# Substitutions in a minibinder against a DUF3037 domain-containing protein

The target was a DUF3037 domain-containing protein from Bacteroidales.

Target sequence: MHDRDLYEYAVIRYVPDIEREEFVNVGLVMMCKRRRWMRVDIDVDCKRIGCISSIHSYDEIARQLSTFTSISAGEKHAGPIAVLPVEERFRWLTAVKSCCIQTSRPHPGFSDNLEHTFERLMNRLVR

Starting binder sequence: GRLRDDIRFFLRLAKKLRKYFSPKSFKEAKRSLERLLAAVEAGEDEEKIAAMLHAPDGPYMAMHNLR

This is the structural model for those sequences.
């Protein structure tokens, strides 16, 4: 009961043209500051991507998405962002970007099992 | 709003990570972020803001390329 964790999540989005206000959800990033915990999962549906744009190759999209994975994991060789505290990495990952990968705004919640909450959100919002 | 807060976060982050910039690249990143913040605070139109955000030498590219 008093062990529930405050978390934040954001949906990772492919946004080919920001002016058109169209996007496809392609992943989830979730963070719990107290536990120094962050998780990213990526699931790109090539059919859905192709429905809204042919501008970007799937390799370009995957390359942009690999930044989320490496910074989320805190991989030292991903650069100085990856060595920041978990909440600063999450803030950087969810800030407005100048590329075709963006996120939703962060959404707070409470969880007594972060991994189960992550899988539920991933299934509901991405898959 | 959110964009203003993101720009301010990037300014603080650039200062914190100053040692990873050359003096020239730090000055350029800081200047780009300050120009973008000023434009947002002045209420400039969305097309101009978007052009500044998406510029090849824009502020987010400098932060993204930190190694």
């Amino acid at each position: 009961m008093h062990d529930r964790d405050l978390y934040e999540y954001a949906v990772i989005r492919y946004v080919p043209d920001i002016e058109r206000e169209e996007f496809v959800n392609v992943g989830l990033v979730m963070m719990c500051k107290r536990r120094r915990w962050m998780r990213v999962d990526i699931d790109v549906d090539c059919k859905r991507i192709g429905c809204i744009s042919s501008i970007h190759s799937y390799d370009e999209i995957a390359r942009q998405l690999s930044t989320f994975t490496s910074i989320s994991a805190g991989e030292k060789h991903a650069g100085p962002i990856a060595v920041l505290p978990v909440e600063e990495r999450f803030r950087w990952l969810t800030a407005v970007k100048s590329c075709c990968i963006q996120t939703s705004r962060p959404h707070p919640g409470f969880s007594d099992n972060l991994e189960h909450t992550f899988e539920r959100l991933m299934n509901r919002l991405v898959r | 709003g959110r964009l203003r807060d993101d720009i301010r976060f990037f300014l603080r982050l650039a200062k914190k990570l100053r040692k990873y910039f050359s003096p020239k690249s730090f000055k350029e990143a800081k200047r780009s972020l300050e120009r973008l913040l000023a434009a947002v605070e002045a209420g400039e139109d969305e097309e101009k803001i978007a052009a500044m955000l998406h510029a090849p030498d824009g502020p987010y590219m400098a932060m993204h390329n930190l190694r």

All structures and binding effects described here were predicted by computation, and none was measured.

## Y20H and K27R

Y20H with K27R was predicted to make no difference to binding. In the binder's first helix, histidine rested against target P80 as tyrosine had, suggesting that either ring could cover the proline. Position 27, in the second helix, made no lasting target contact with either side chain. Binder D5 lost its backbone hydrogen bond to target R91 at no evident cost. The starting design remained the template, the best design so far and the basis for the next trial.

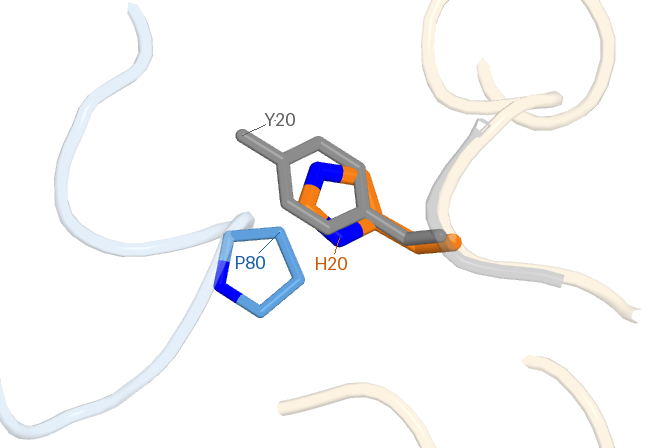
Y20H beside target P80, with the old side chain in gray, the new one in orange and the target in blue. These views use one predicted model apiece and draw its polar contacts as dashes; the text follows the consensus of the predictions, so the two can differ.

## L13N and Y20R

Relative to the template, L13N with Y20R was predicted to bind far worse. Binder L13 had lain against target I81, L84 and W92, and Y20 against P80, but the variant could not be placed reliably on the target. Polar side chains were plausibly a poor match for this nonpolar surface, although the two effects could not be separated. Neither substitution was kept.

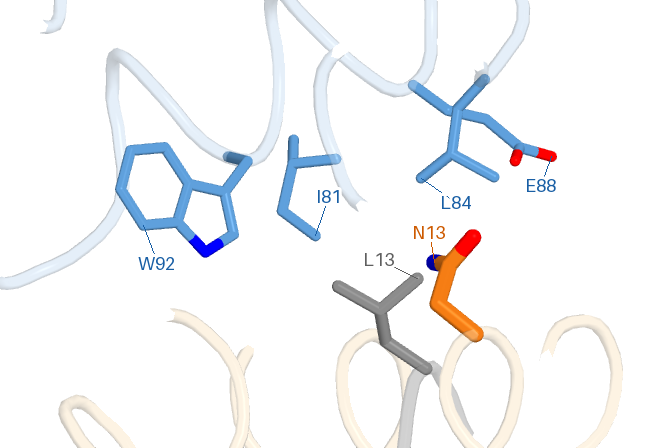
L13N among target I81, L84, E88 and W92.

## D6W and F10W

In simulations of the complex, the variant carrying D6W and F10W was predicted to bind far less favorably than the template and was discarded. Binder D6 had formed a salt bridge with target R91, touched A95 and hydrogen-bonded to the V96 backbone, while binder F10 had packed against W92 and A95. No dependable bound structure emerged. Losing the aspartate's charge, or crowding one helix face with two large rings, could have been responsible.

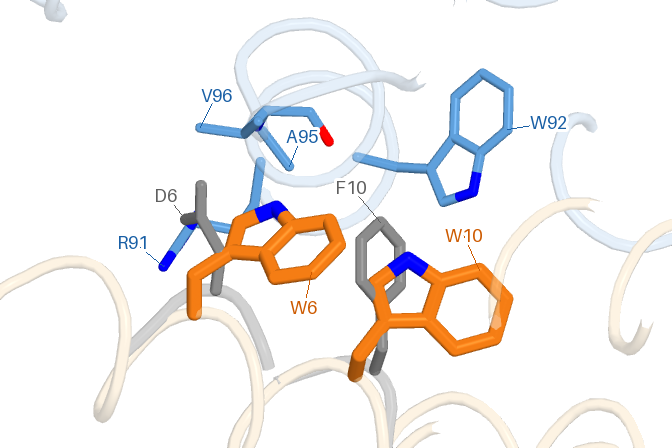
D6W and F10W laid onto the template's pose, with target R91, W92, A95 and V96.

## R67L

For R67L, the prediction was no appreciable difference. The binder's terminal arginine had only grazed target G79 and P80, whereas leucine settled against P80, I81 and W92. Meanwhile, binder Y60, H64 and L66 lost their respective contacts with target V96, W92 and P80. The new packing seemed to be offset by these losses, and the template was unchanged.

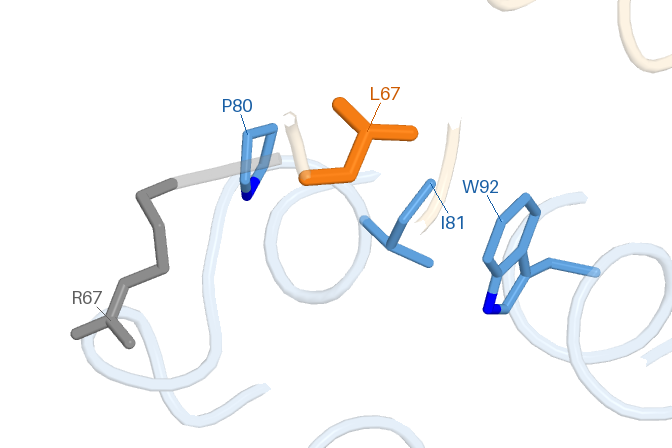
R67L with target P80, I81 and W92, the old binder superimposed on the new pose.

## H54Q

Compared with the template, H54Q was expected to bind about the same. Histidine, in the binder's third helix, had leaned on target S98, which glutamine scarcely reached. Elsewhere, binder R67 gained a hydrogen bond to target T67, and binder H64 left target W92. The histidine contact apparently offered little that could not be replaced, and the substitution was not adopted.

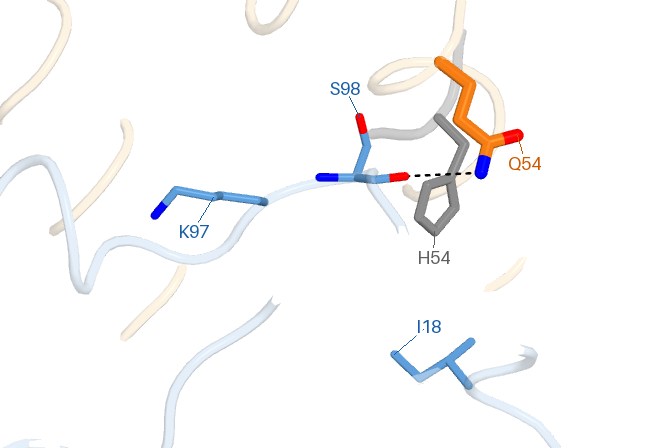
H54Q near target I18, K97 and S98.

## F10Y

In the modelled complex, F10Y was predicted to bind far more favorably than the template. Phenylalanine, in the first helix, had contacted target W92 and A95. Tyrosine lay against A95 and V96 and hydrogen-bonded to both the V96 backbone and K97. Its hydroxyl probably satisfied polar groups on this target loop while the ring continued to supply nonpolar packing.

Binder D6 also gained contact with target V96, binder A50 met target E19, and the backbone of binder L53 hydrogen-bonded to target S98. Binder L13 and Y60 drew away from target L84 and V96, respectively. The F10Y variant became the template.

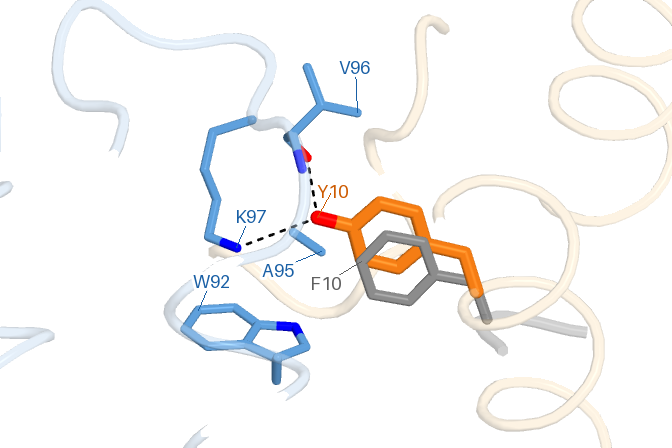
F10Y beside target W92, A95, V96 and K97.

## Y10F and Y20H

The computed call for Y10F with Y20H was far worse binding. Phenylalanine returned to target W92 and A95 without the hydrogen bonds to V96 and K97, and the bond between binder L53 and target S98 disappeared. Histidine preserved the contact with target P80. Since Y20H had been tolerated earlier and F10Y had helped alone, the missing hydroxyl was the likely cause. The template kept both tyrosines.

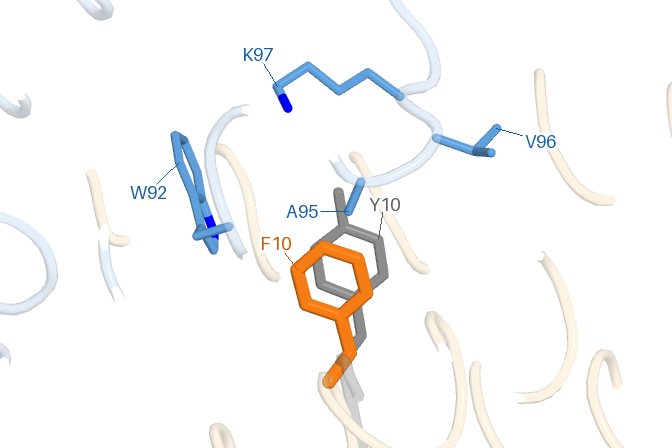
Y10F beside target W92, A95, V96 and K97.

## D6E and L13S

Relative to the template, D6E with L13S was predicted to bind much more weakly. Binder D6 had engaged target R91, A95 and V96, and binder L13 had rested on target I81, but the variant's position on the target was uncertain. Glutamate retained the charge yet may have been too long for the same geometry, while serine removed nonpolar bulk. Either could have explained the result, and both were dropped.

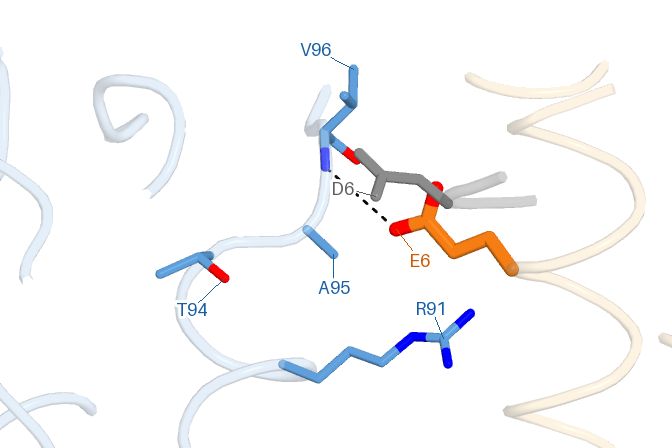
D6E with target R91, T94, A95 and V96.

## R2Q

In simulations, R2Q was predicted to bind less favorably than the template. At the start of the first helix, arginine had hydrogen-bonded to target T94, including its backbone, and packed against P106, despite lying near the positive charge of target R91. Glutamine instead touched and hydrogen-bonded to target R105. Relief of the charge repulsion apparently did not repay the lost contacts, so R2 stayed.

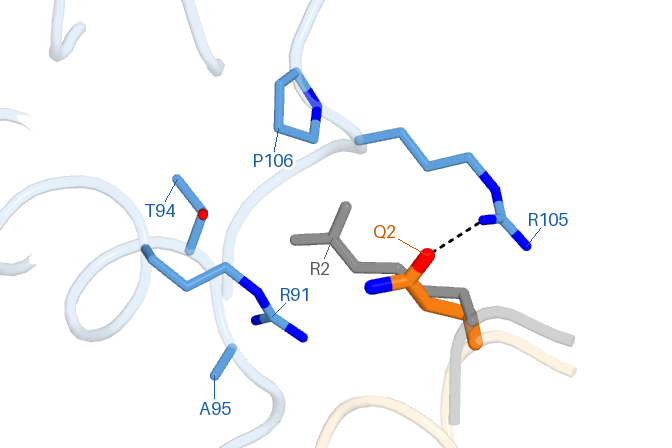
R2Q with target R91, T94, A95, R105 and P106.

## A50V and H54S

For A50V with H54S, the prediction was far better binding. In the template, these third-helix residues had touched target E19 and I18, respectively. Valine now packed against target V96, K97 and S98, while serine sat against S98 and hydrogen-bonded to its backbone and side chain. A branched nonpolar group and a small hydroxyl, one turn apart, seemed to fit this loop closely, although the trial did not apportion the gain between them.

Binder K16 also met target L84, and binder R67 hydrogen-bonded to the backbone of target A78. Binder L3 and Y10 lost packing against target V96, and Y10 lost its bond to K97. Both substitutions joined F10Y in the new template.

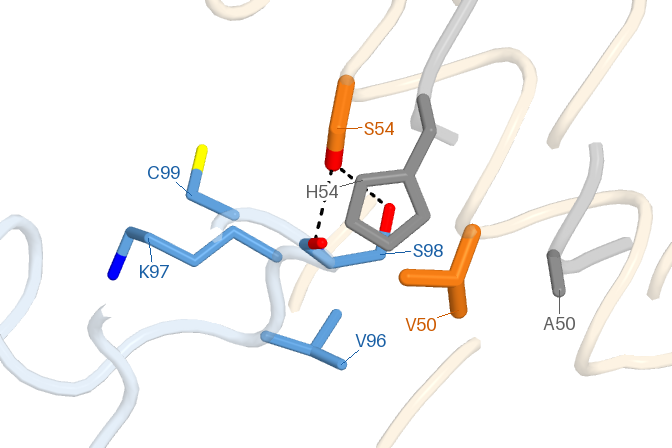
A50V and H54S with target V96, K97, S98 and C99, the old binder superimposed on the new pose.

## L13I and M63I

Against this template, L13I with M63I was expected to bind about equally well. Binder position 13 left target W92 and only brushed L84 and E88. Position 63, in the fourth helix, held on to W92 and added target I81. Binder K16 gained a salt bridge with target E88, and binder L17 reached target P80. Gains and losses may have cancelled, and neither substitution was carried forward.

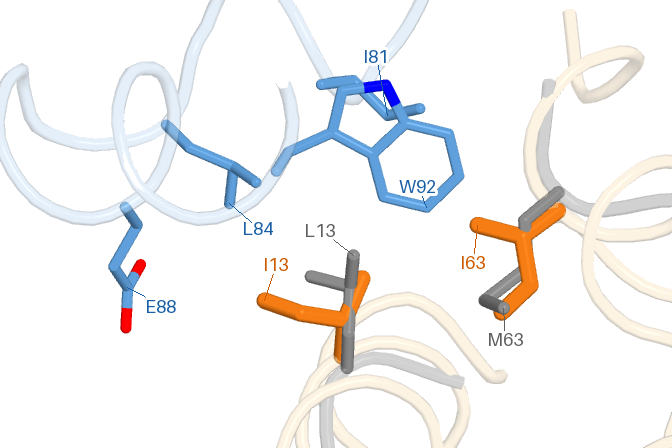
M63I and L13I among target I81, L84, E88 and W92.

## R67W

In the simulated complex, R67W was predicted to bind far less favorably than the template and was set aside. Arginine had hydrogen-bonded to the backbone of target A78, whereas tryptophan merely lay against G79. Because leucine had been tolerated here in an earlier template, the bulky ring may have mattered as well as the lost bond.

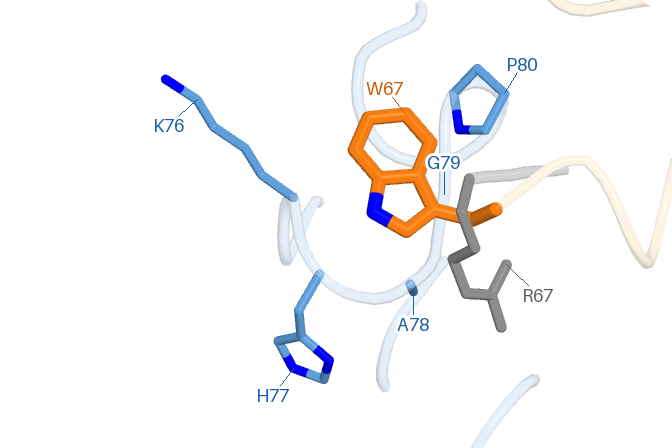
R67W beside target K76, H77, A78, G79 and P80.

## M63Y

The computed outcome for M63Y was far worse binding. Methionine had contacted target W92, and tyrosine reached both I81 and W92, as isoleucine had in the tolerated pair. Those contacts alone therefore did not explain the decline. Binder F9 lost target A95 and binder R67 lost its bond to target A78, suggesting that the rigid ring disturbed the wider fit. M63 was retained.

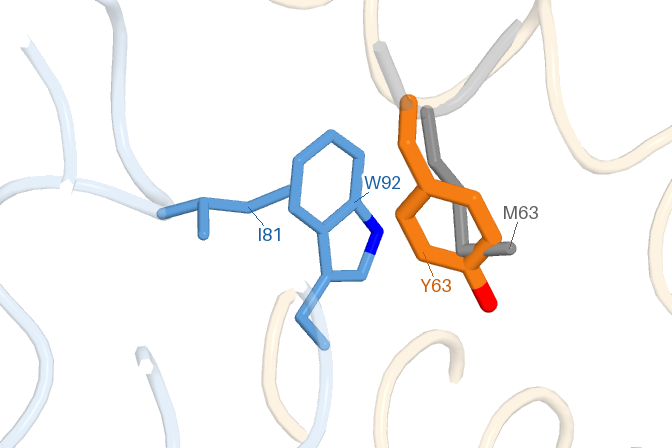
M63Y with target I81 and W92.

## V50S

Relative to the template, V50S was predicted to bind far worse. Valine's packing against target V96, K97 and S98 gave way to a glancing contact with I18. The binder's first helix also rearranged its contacts, with Y10, for example, exchanging target W92 for V96. This single substitution supported a role for nonpolar bulk at position 50, and valine stayed.

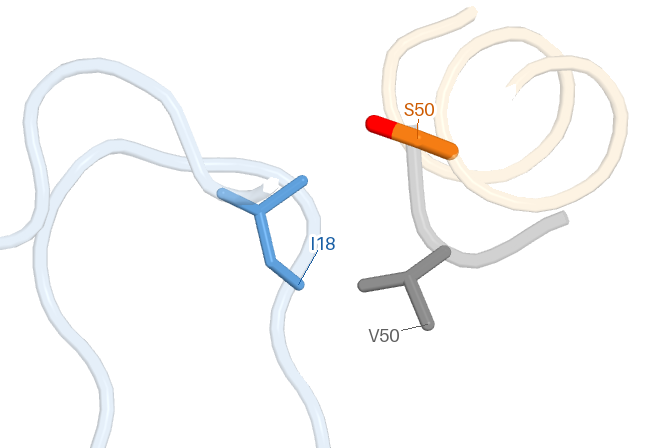
V50S near target I18, the old binder superimposed on the new pose.

## K16I and Y60E

From the simulations, K16I with Y60E was expected to bind less favorably than the template. Isoleucine hardly reached target L84, where lysine had rested. Binder Y60, in the fourth helix, had spanned target W92, K97 and C99, but glutamate kept only W92, and binder V50 lost K97 and S98. A hydrogen bond from binder Y10 to target K97 and a salt bridge from binder R12 to target E88 apparently failed to offset the reduced packing. Neither substitution could be blamed alone, and neither was kept.

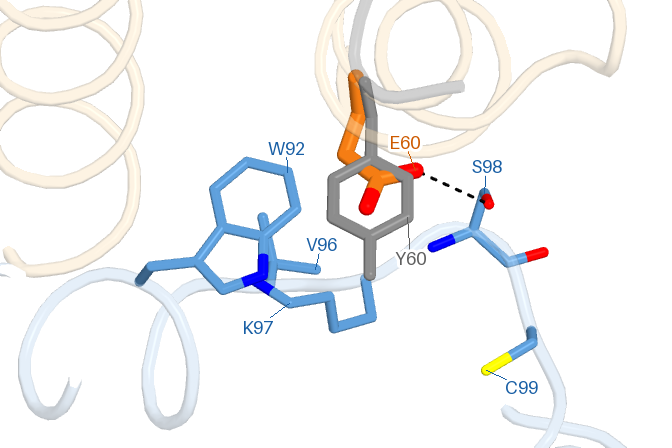
Y60E with target W92, V96, K97, S98 and C99.

## S54N

For S54N, the prediction was weaker binding. Asparagine touched target K97 and S98 and preserved the hydrogen bond to the S98 backbone, but lacked serine's bond to that residue's side chain. Binder F9 and Y60 also lost target A95 and C99, respectively. The longer amide probably fitted the loop less neatly than a compact hydroxyl, so S54 remained.

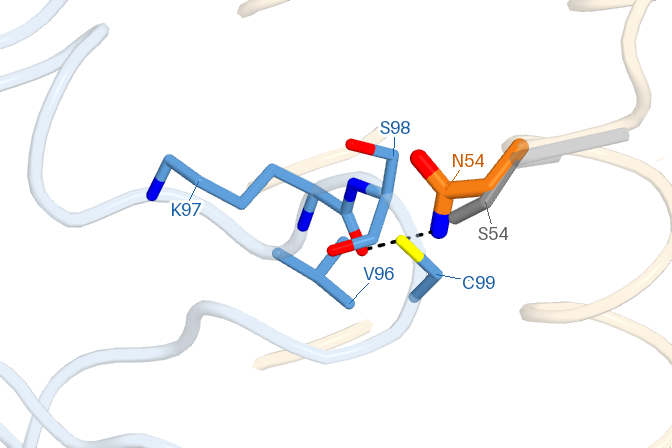
S54N beside target V96, K97, S98 and C99.

## R2K and L53F

Compared with the template, R2K with L53F was expected to bind far worse. Lysine remained near the like charge of target R91 and gained a hydrogen bond to the T94 backbone. In the third helix, leucine had skimmed target V96, and phenylalanine only skimmed V96 and K97. These local contacts did not account for the decline. Elsewhere, binder S54 and R67 each lost a hydrogen bond, to target S98 and A78 respectively, suggesting a shifted fit that could not be assigned to either substitution. Both were discarded.

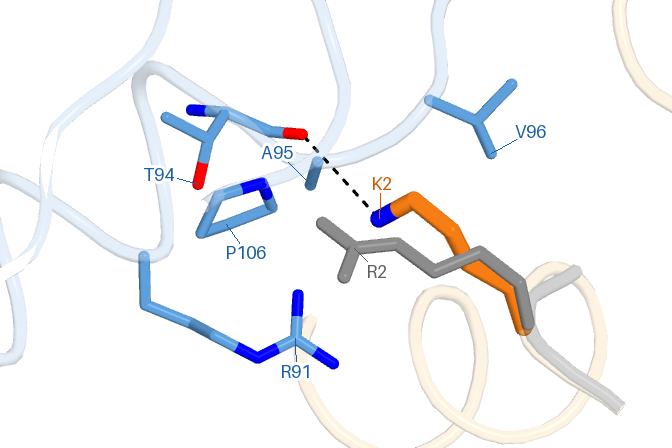
R2K with target R91, T94, A95, V96 and P106.

## The design carrying F10Y, A50V and H54S

The best design overall combined F10Y, A50V and H54S. It was predicted to bind far better than the starting design, with a confidently modelled interface.

Final binder sequence: GRLRDDIRFYLRLAKKLRKYFSPKSFKEAKRSLERLLAAVEAGEDEEKIVAMLSAPDGPYMAMHNLR

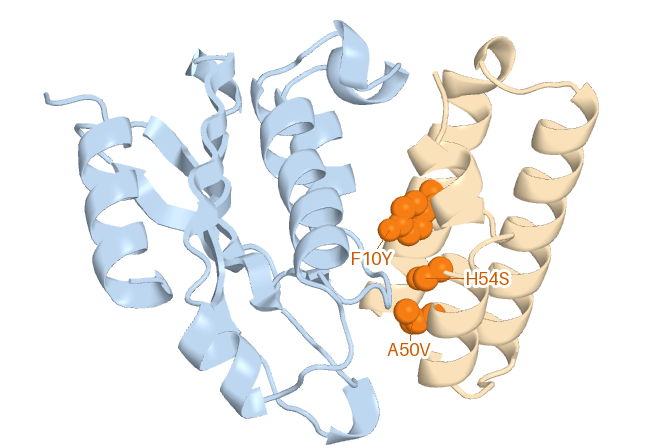
The final complex, with the target in pale blue, the binder in pale orange and the F10Y, A50V and H54S side chains as orange spheres.

The predictions favored a binder that met the target's R91 to C99 segment with close packing and well-placed hydrogen bonds. The clearest preferences were tyrosine at binder position 10, bonding to the target V96 backbone, nonpolar valine at 50 against V96 to S98, and a small hydroxyl at 54 for S98. Binder D6, paired with target R91, and nonpolar or aromatic residues at 13 and 60 around target W92 also appeared important, although they were changed only in paired trials. Methionine or isoleucine suited position 63, and arginine was worth retaining at 2 and 67.

The predictions disfavored removing the hydroxyl at binder position 10, and introducing serine at 50, asparagine at 54, glutamine at 2 or large rings at 63 and 67. Paired trials further cautioned against polar residues at 13, longer side chains at 6 and glutamate at 60. A new contact was no guarantee of better predicted binding, particularly when contacts elsewhere were lost with it.